# Mutating a nanobody against a rhodanese-like protein

The target is a rhodanese-like protein from Rubinisphaera: MQTINRQQARELIDNEPDLAVVEVLNQEEYADFHLPRAEHVPYGDQFDQQIEQKFSDKTRPMLVYCKNTECPASDKAASRLDELGYRSVFDYEAGKVDWKEAGLPVER

The starting nanobody, numbered sequentially along its chain: QVQLQESGGGLVQPGGSLRLSCAASGDTSYISRVGWYRQSPGKQRELVATIYIVGLTNHVYSVKGRFTISRENAKNAWYLQMNSLKPEDTGVYYCHAKFHGGRDSWGQGTQVTVSS

This is the structural model for those sequences.
């Protein structure tokens, strides 16, 4: 997996038609706001099953994020995706707060 | 349409090196990423390495540290540098382009044989 910054995350979202964008926070955080195209798969006991059910093609690029730089969930999720055999895993470590504070569009 | 043509395959001894090239013709301005795939005898085609238009790259574990995907500044050619080749690297290597609109383009393949 690779850690990426906001510009790289934006460029992947804009340019990769099959990019899986995954928010790994709880439902309340996802419902509050999330990045464009984001699917909700919370990190926890059901993560492996839910990820493999939603994203069976492991050659798809995967972008994971959580709230901010203090949130460990996206790093853990990205590491787990590597272990599950996903080929291109990107961790947007600055998270959705950085995205929103930069004035980039969010979905609700 | 974009046409992809691979070259640089051949016969090499274990431990040797090869550099594969993928040349694109046609309108390449909408390519979002390029990947190298390989198909070993009796196996399915598998992804080996990917390079994204933003410059990010990924390599599968079995080739990490030995193979390097890269692109030319002109954006019409891509390379796979293959070092420390092993017999299990034998197969047909294909260049693949993914486009912004979701289309795919595949080359015809180039044979790589690693044998004593």

All structures here are models, and the effects on binding are computed estimates that no experiment has tested.

## The CDR3 loop

What does F99D do in the nanobody's CDR3? Predicted affinity stays about level, so the starting design stands. Phenylalanine and aspartate both only graze the target's Pro17, which may be why such different side chains are interchangeable. Nearby, the binder's Ser32 gains a hydrogen bond to the backbone of target Asn15, while its Lys98 loses contact with Pro17.

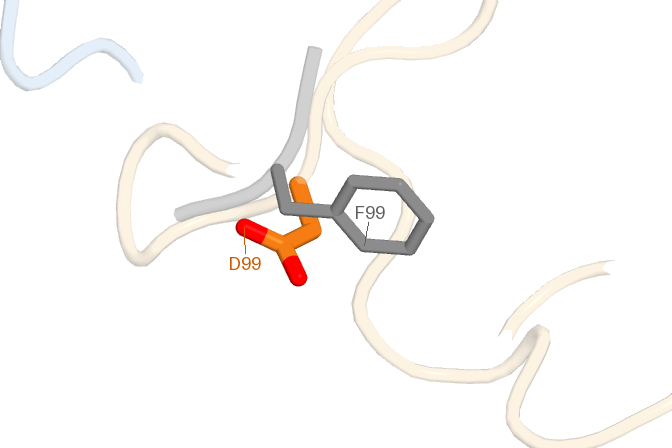
F99D, with no target residue close enough to draw; close-ups show the old side chain in gray, the new one in orange and target residues in blue. Dashes in these pictures mark polar contacts in a single prediction; some don't hold up in repeat predictions, and the text doesn't count them.

How does G102S fare in the same loop? It is disfavored by the calculation and dropped. Serine, like glycine, merely brushes the target's Pro17. The binder's Lys98 loses its Pro17 contact, but that also happened at no apparent cost with F99D, so the contacts don't explain the result.

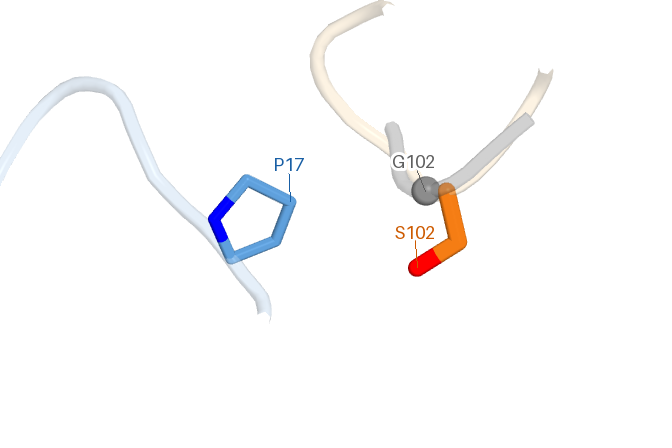
G102S beside target Pro17.

## Around the target's Glu16 and Pro61

What happens with Y52R in CDR2? Predicted affinity decreases sharply. The binder's Tyr52 lies against the target's Leu12, Glu16, Pro61 and Phe90 and hydrogen-bonds to Ser88. With arginine, the model cannot place the nanobody reliably. A flexible, charged side chain is probably a poor match for this largely nonpolar patch.

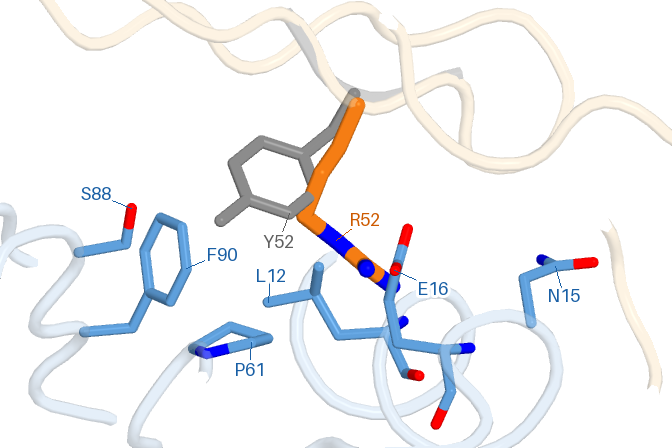
Y52R laid onto the earlier design's pose, with target Leu12, Glu16, Pro61, Ser88 and Phe90.

And R33Y, in CDR1? Predicted affinity is far lower, and no dependable binding arrangement emerges. The binder's Arg33 forms salt bridges with the target's Glu16 and Asp18 and rests against Glu16 and Pro61. Tyrosine offers bulk, but no positive charge to pair with those acids.

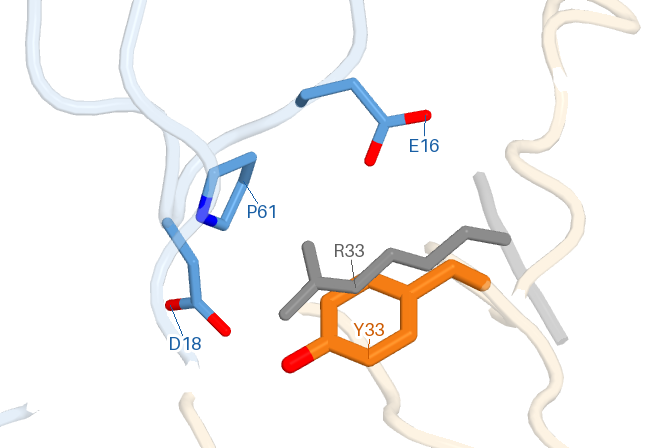
R33Y with target Glu16, Asp18 and Pro61.

What about serine at the binder's position 52, Y52S? The calculation strongly disfavors it, leaving the complex poorly defined. Serine keeps a hydroxyl but is much shorter than tyrosine, and presumably leaves the target's Leu12, Pro61 and Phe90 uncovered.

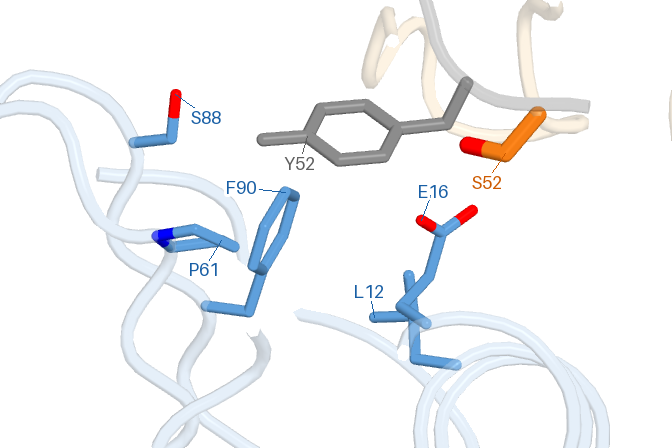
Y52S with target Leu12, Glu16, Pro61, Ser88 and Phe90.

How does Y52L compare? Predicted affinity is essentially unchanged, and tyrosine stays. Leucine still meets the target's Glu16, Pro61 and Phe90, but gives up Leu12 and the Ser88 hydrogen bond. The binder's Ser32 and Arg33 lose their polar links to Glu16, while its Ile53 gains a backbone hydrogen bond to that residue. A sizable hydrophobic side chain seems sufficient here, even without a ring.

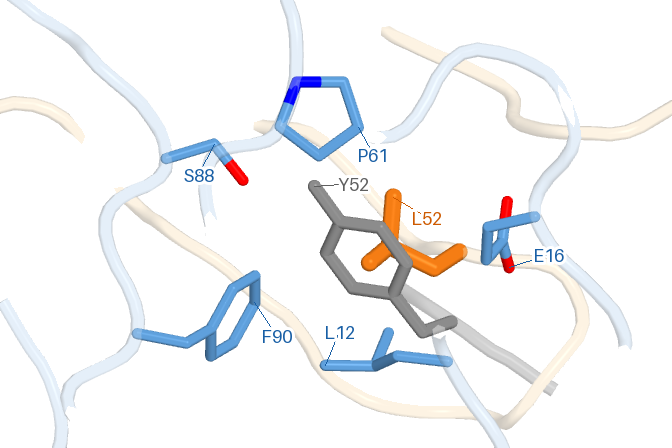
Y52L with target Leu12, Glu16, Pro61, Ser88 and Phe90.

What does S32N do in CDR1? It brings a large drop in predicted affinity. The binder's Ser32 hydrogen-bonds to the target's Glu16, whereas the asparagine variant has no trustworthy placement. Asparagine can also donate hydrogen bonds, so the likely problem is its greater size or different geometry.

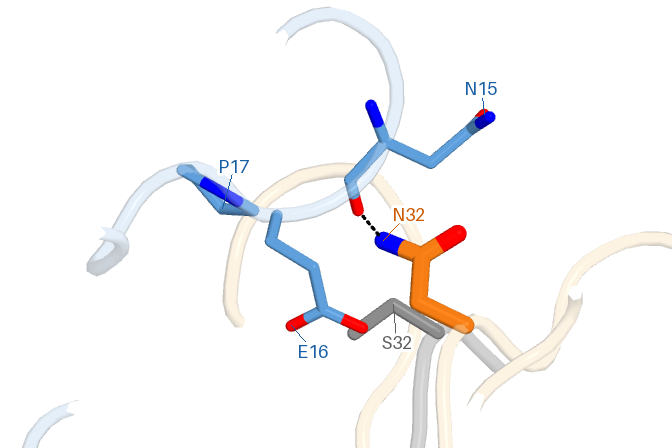
S32N with target Asn15, Glu16 and Pro17.

## The patch at the target's Ile4 and Phe90

What is the effect of L56G in CDR2? Predicted affinity is much lower. The binder's Leu56 nestles among the target's Ile4, Gln8, Leu12 and Phe90, a mostly hydrophobic surface. Glycine has no side chain to bury there, and the model no longer settles on a convincing complex.

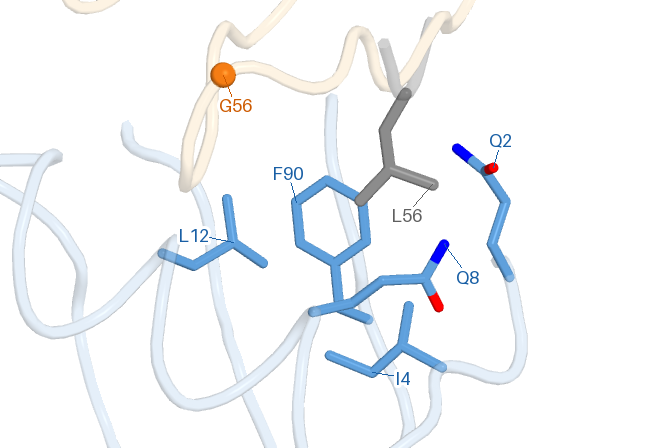
L56G laid onto the earlier design's pose, with target Ile4, Gln8, Leu12 and Phe90.

And a larger side chain, L56W? This too is heavily disfavored by the calculation, with the binding mode left uncertain. Tryptophan is hydrophobic, but its rigid rings may not fit where leucine meets the target's Ile4 and Phe90. Together, these two steps suggest a site sized for a medium side chain.

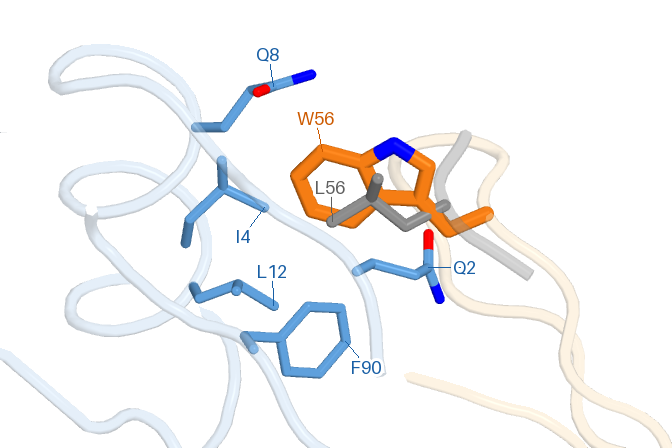
L56W with target Ile4, Gln8, Leu12 and Phe90.

## Beside the target's Glu16 and Pro17

What does F99T change in CDR3? Predicted affinity hardly moves, and the mutation is not kept. Threonine skims the target's Pro17 as phenylalanine did, and the binder's Lys98 again slips off that proline. Aromatic, acidic and small polar residues perform alike, so position 99 appears to contribute little.

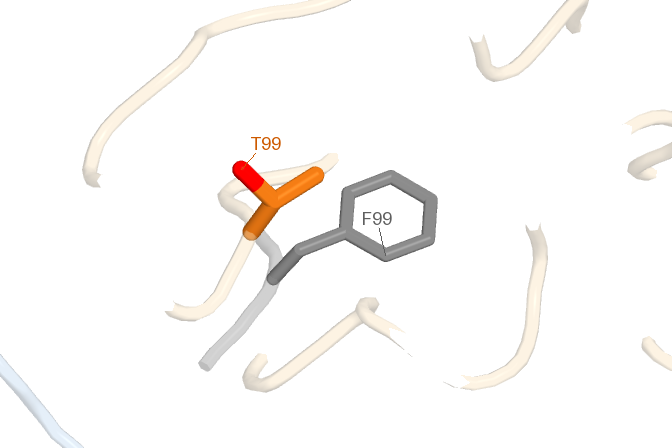
F99T, with no target residue near enough to be drawn.

How does R33H fare? Predicted affinity decreases steeply, and the nanobody's position becomes unreliable. Histidine is shorter than arginine and mostly uncharged at neutral pH, so it is unlikely to reproduce the salt bridges to the target's Glu16 and Asp18.

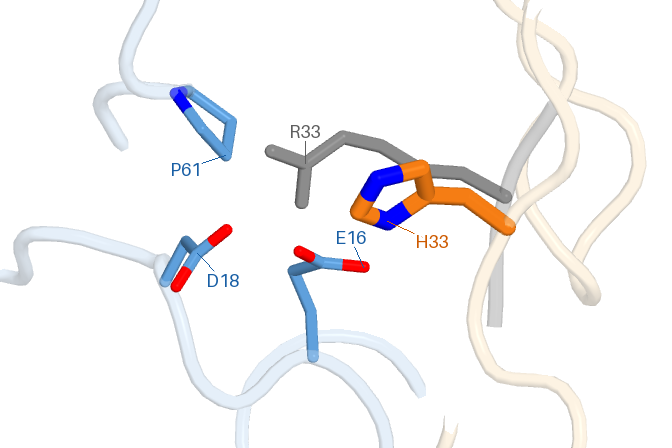
R33H with target Glu16, Asp18 and Pro61.

What about S32I? The calculation disfavors it by a wide margin and finds no clear docking arrangement. Isoleucine replaces the hydroxyl that bonds to the target's Glu16 with branched hydrocarbon. Since polar asparagine also fared badly, the binder's position 32 may have room only for something small.

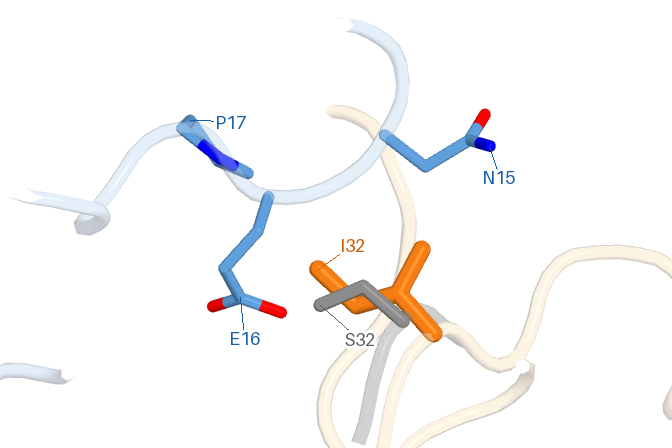
S32I with target Asn15, Glu16 and Pro17.

What happens with Y52F? Predicted affinity increases, and this becomes the best design so far. The binder's Phe52 keeps tyrosine's contacts with the target's Leu12, Glu16, Pro61 and Phe90, and now rests against Ser88 without a hydrogen bond. Burying a hydroxyl means stripping water from it, and that bond may not have repaid the cost. Phenylalanine also reaches Leu12, which leucine missed.

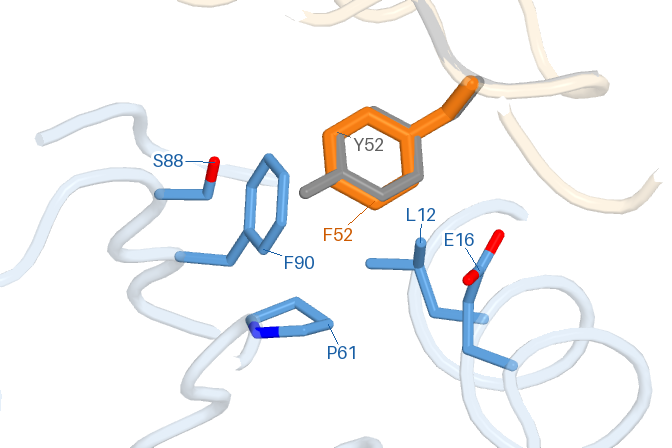
Y52F with target Leu12, Glu16, Pro61, Ser88 and Phe90.

With Phe52 in the binder, what does R33L do? Predicted affinity is far lower than for the best design so far, and the modeled complex is doubtful. Leucine could mimic arginine's nonpolar stem against the target's Pro61, but offers Glu16 and Asp18 no charged partner.

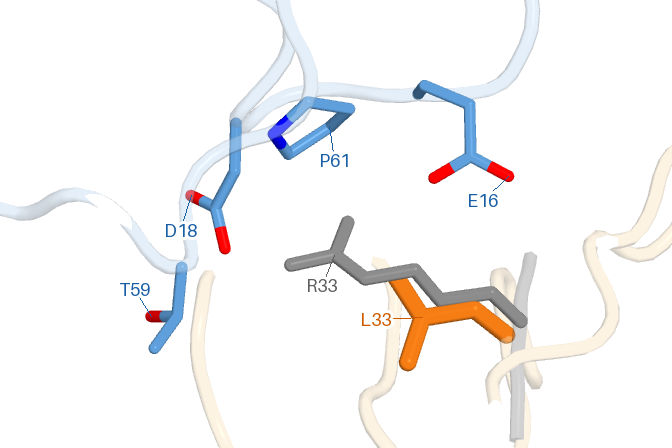
R33L with target Glu16, Asp18, Thr59 and Pro61.

And R33H, this time alongside Y52F? Again predicted affinity decreases greatly, although now there is an arrangement to inspect. The binder's His33 hydrogen-bonds to the target's Glu16, but the salt bridges and the Pro61 contact are gone, and its Phe52 loses touch with target Leu12. A hydrogen bond seems no substitute for arginine's charge and reach, so Arg33 stays.

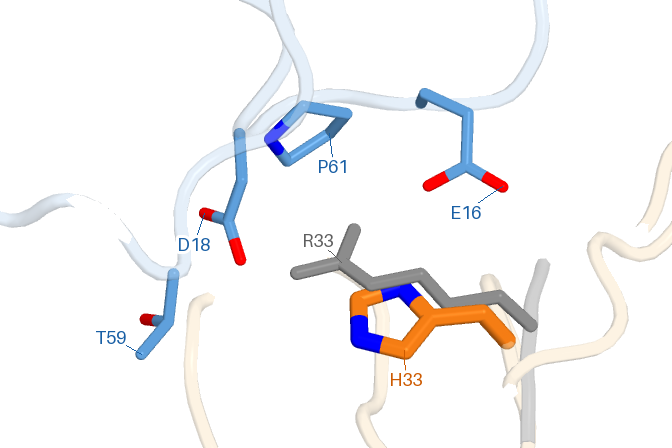
R33H in the Phe52 design, with target Glu16, Asp18, Thr59 and Pro61.

## The target's strand at Ser88

What does N58T do in CDR2? It is favored by the calculation and joins Y52F in the best design so far. The binder's Asn58 was hydrogen-bonded to the target's Gln2 and Ser88. Threonine gives up Gln2, keeps both the bond and the close fit to Ser88, and adds contact with Phe90. Its hydroxyl and methyl group plausibly suit a spot where polar and aromatic residues sit together.

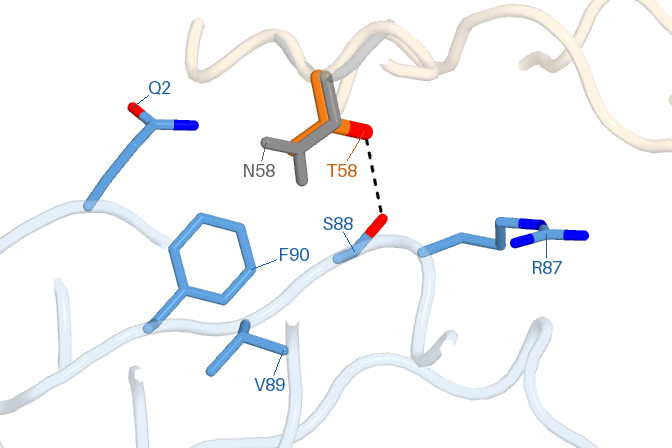
N58T with target Gln2, Ser88 and Phe90.

## CDR3 and CDR1, near the target's Asn15

How does H100K fare in CDR3? Predicted affinity is higher, so it is carried forward with Y52F and N58T. The binder's His100 leaned on the target's Asn15 and hydrogen-bonded to the backbone of Asp14. Lysine keeps the Asn15 contact and bonds to that residue instead, while the binder's Ser32 gains packing against target Glu16. Lysine's flexibility may help, as may its positive charge near an acidic stretch, though no new salt bridge appears.

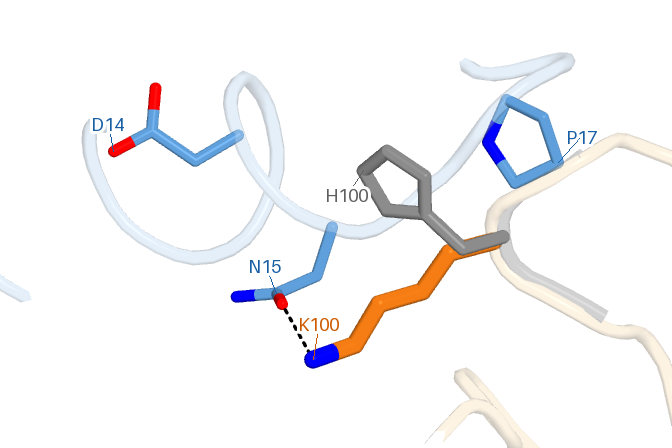
H100K with target Asp14, Asn15 and Pro17.

What does Y30S do in CDR1? Predicted affinity is about the same, and the binder keeps Tyr30. Neither tyrosine nor serine makes lasting contact with the target, which fits the lack of effect.

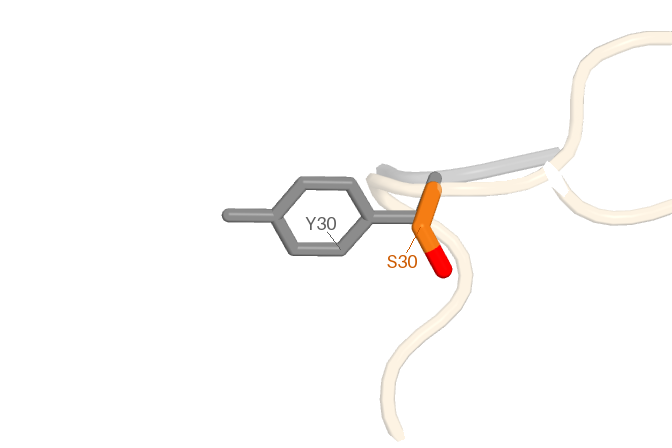
Y30S, with no target residue within drawing distance.

## The whole interface

The best design overall carries Y52F, N58T and H100K. Its predicted affinity is much higher than the starting nanobody's, and its interface is modeled with confidence.

Its sequence: QVQLQESGGGLVQPGGSLRLSCAASGDTSYISRVGWYRQSPGKQRELVATIFIVGLTTHVYSVKGRFTISRENAKNAWYLQMNSLKPEDTGVYYCHAKFKGGRDSWGQGTQVTVSS

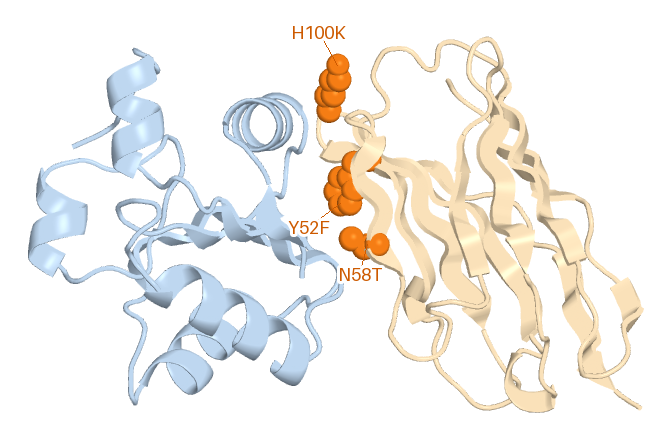
The final complex, with the target in pale blue, the binder in pale orange and the side chains that differ from the start as orange spheres.

The predictions favor a binder that covers the target's hydrophobic surface and complements the acids beside it. At binder position 52, that means a large nonpolar side chain over the target's Leu12, Pro61 and Phe90: phenylalanine does best, tyrosine and leucine are tolerated, and arginine and serine are best avoided. Position 56 calls for a medium hydrophobe such as leucine against target Ile4 and Phe90, with glycine and tryptophan both strongly disfavored.

For the target's Glu16 and Asp18, the calculation favors arginine at binder position 33 over tyrosine, histidine or leucine, and a small serine at 32 over asparagine or isoleucine. It also prefers threonine at 58, against target Ser88 and Phe90, and lysine at 100, against target Asn15. Binder positions 30 and 99 are indifferent to the substitutions tried, while glycine is preferred to serine at 102 for reasons the contacts leave open.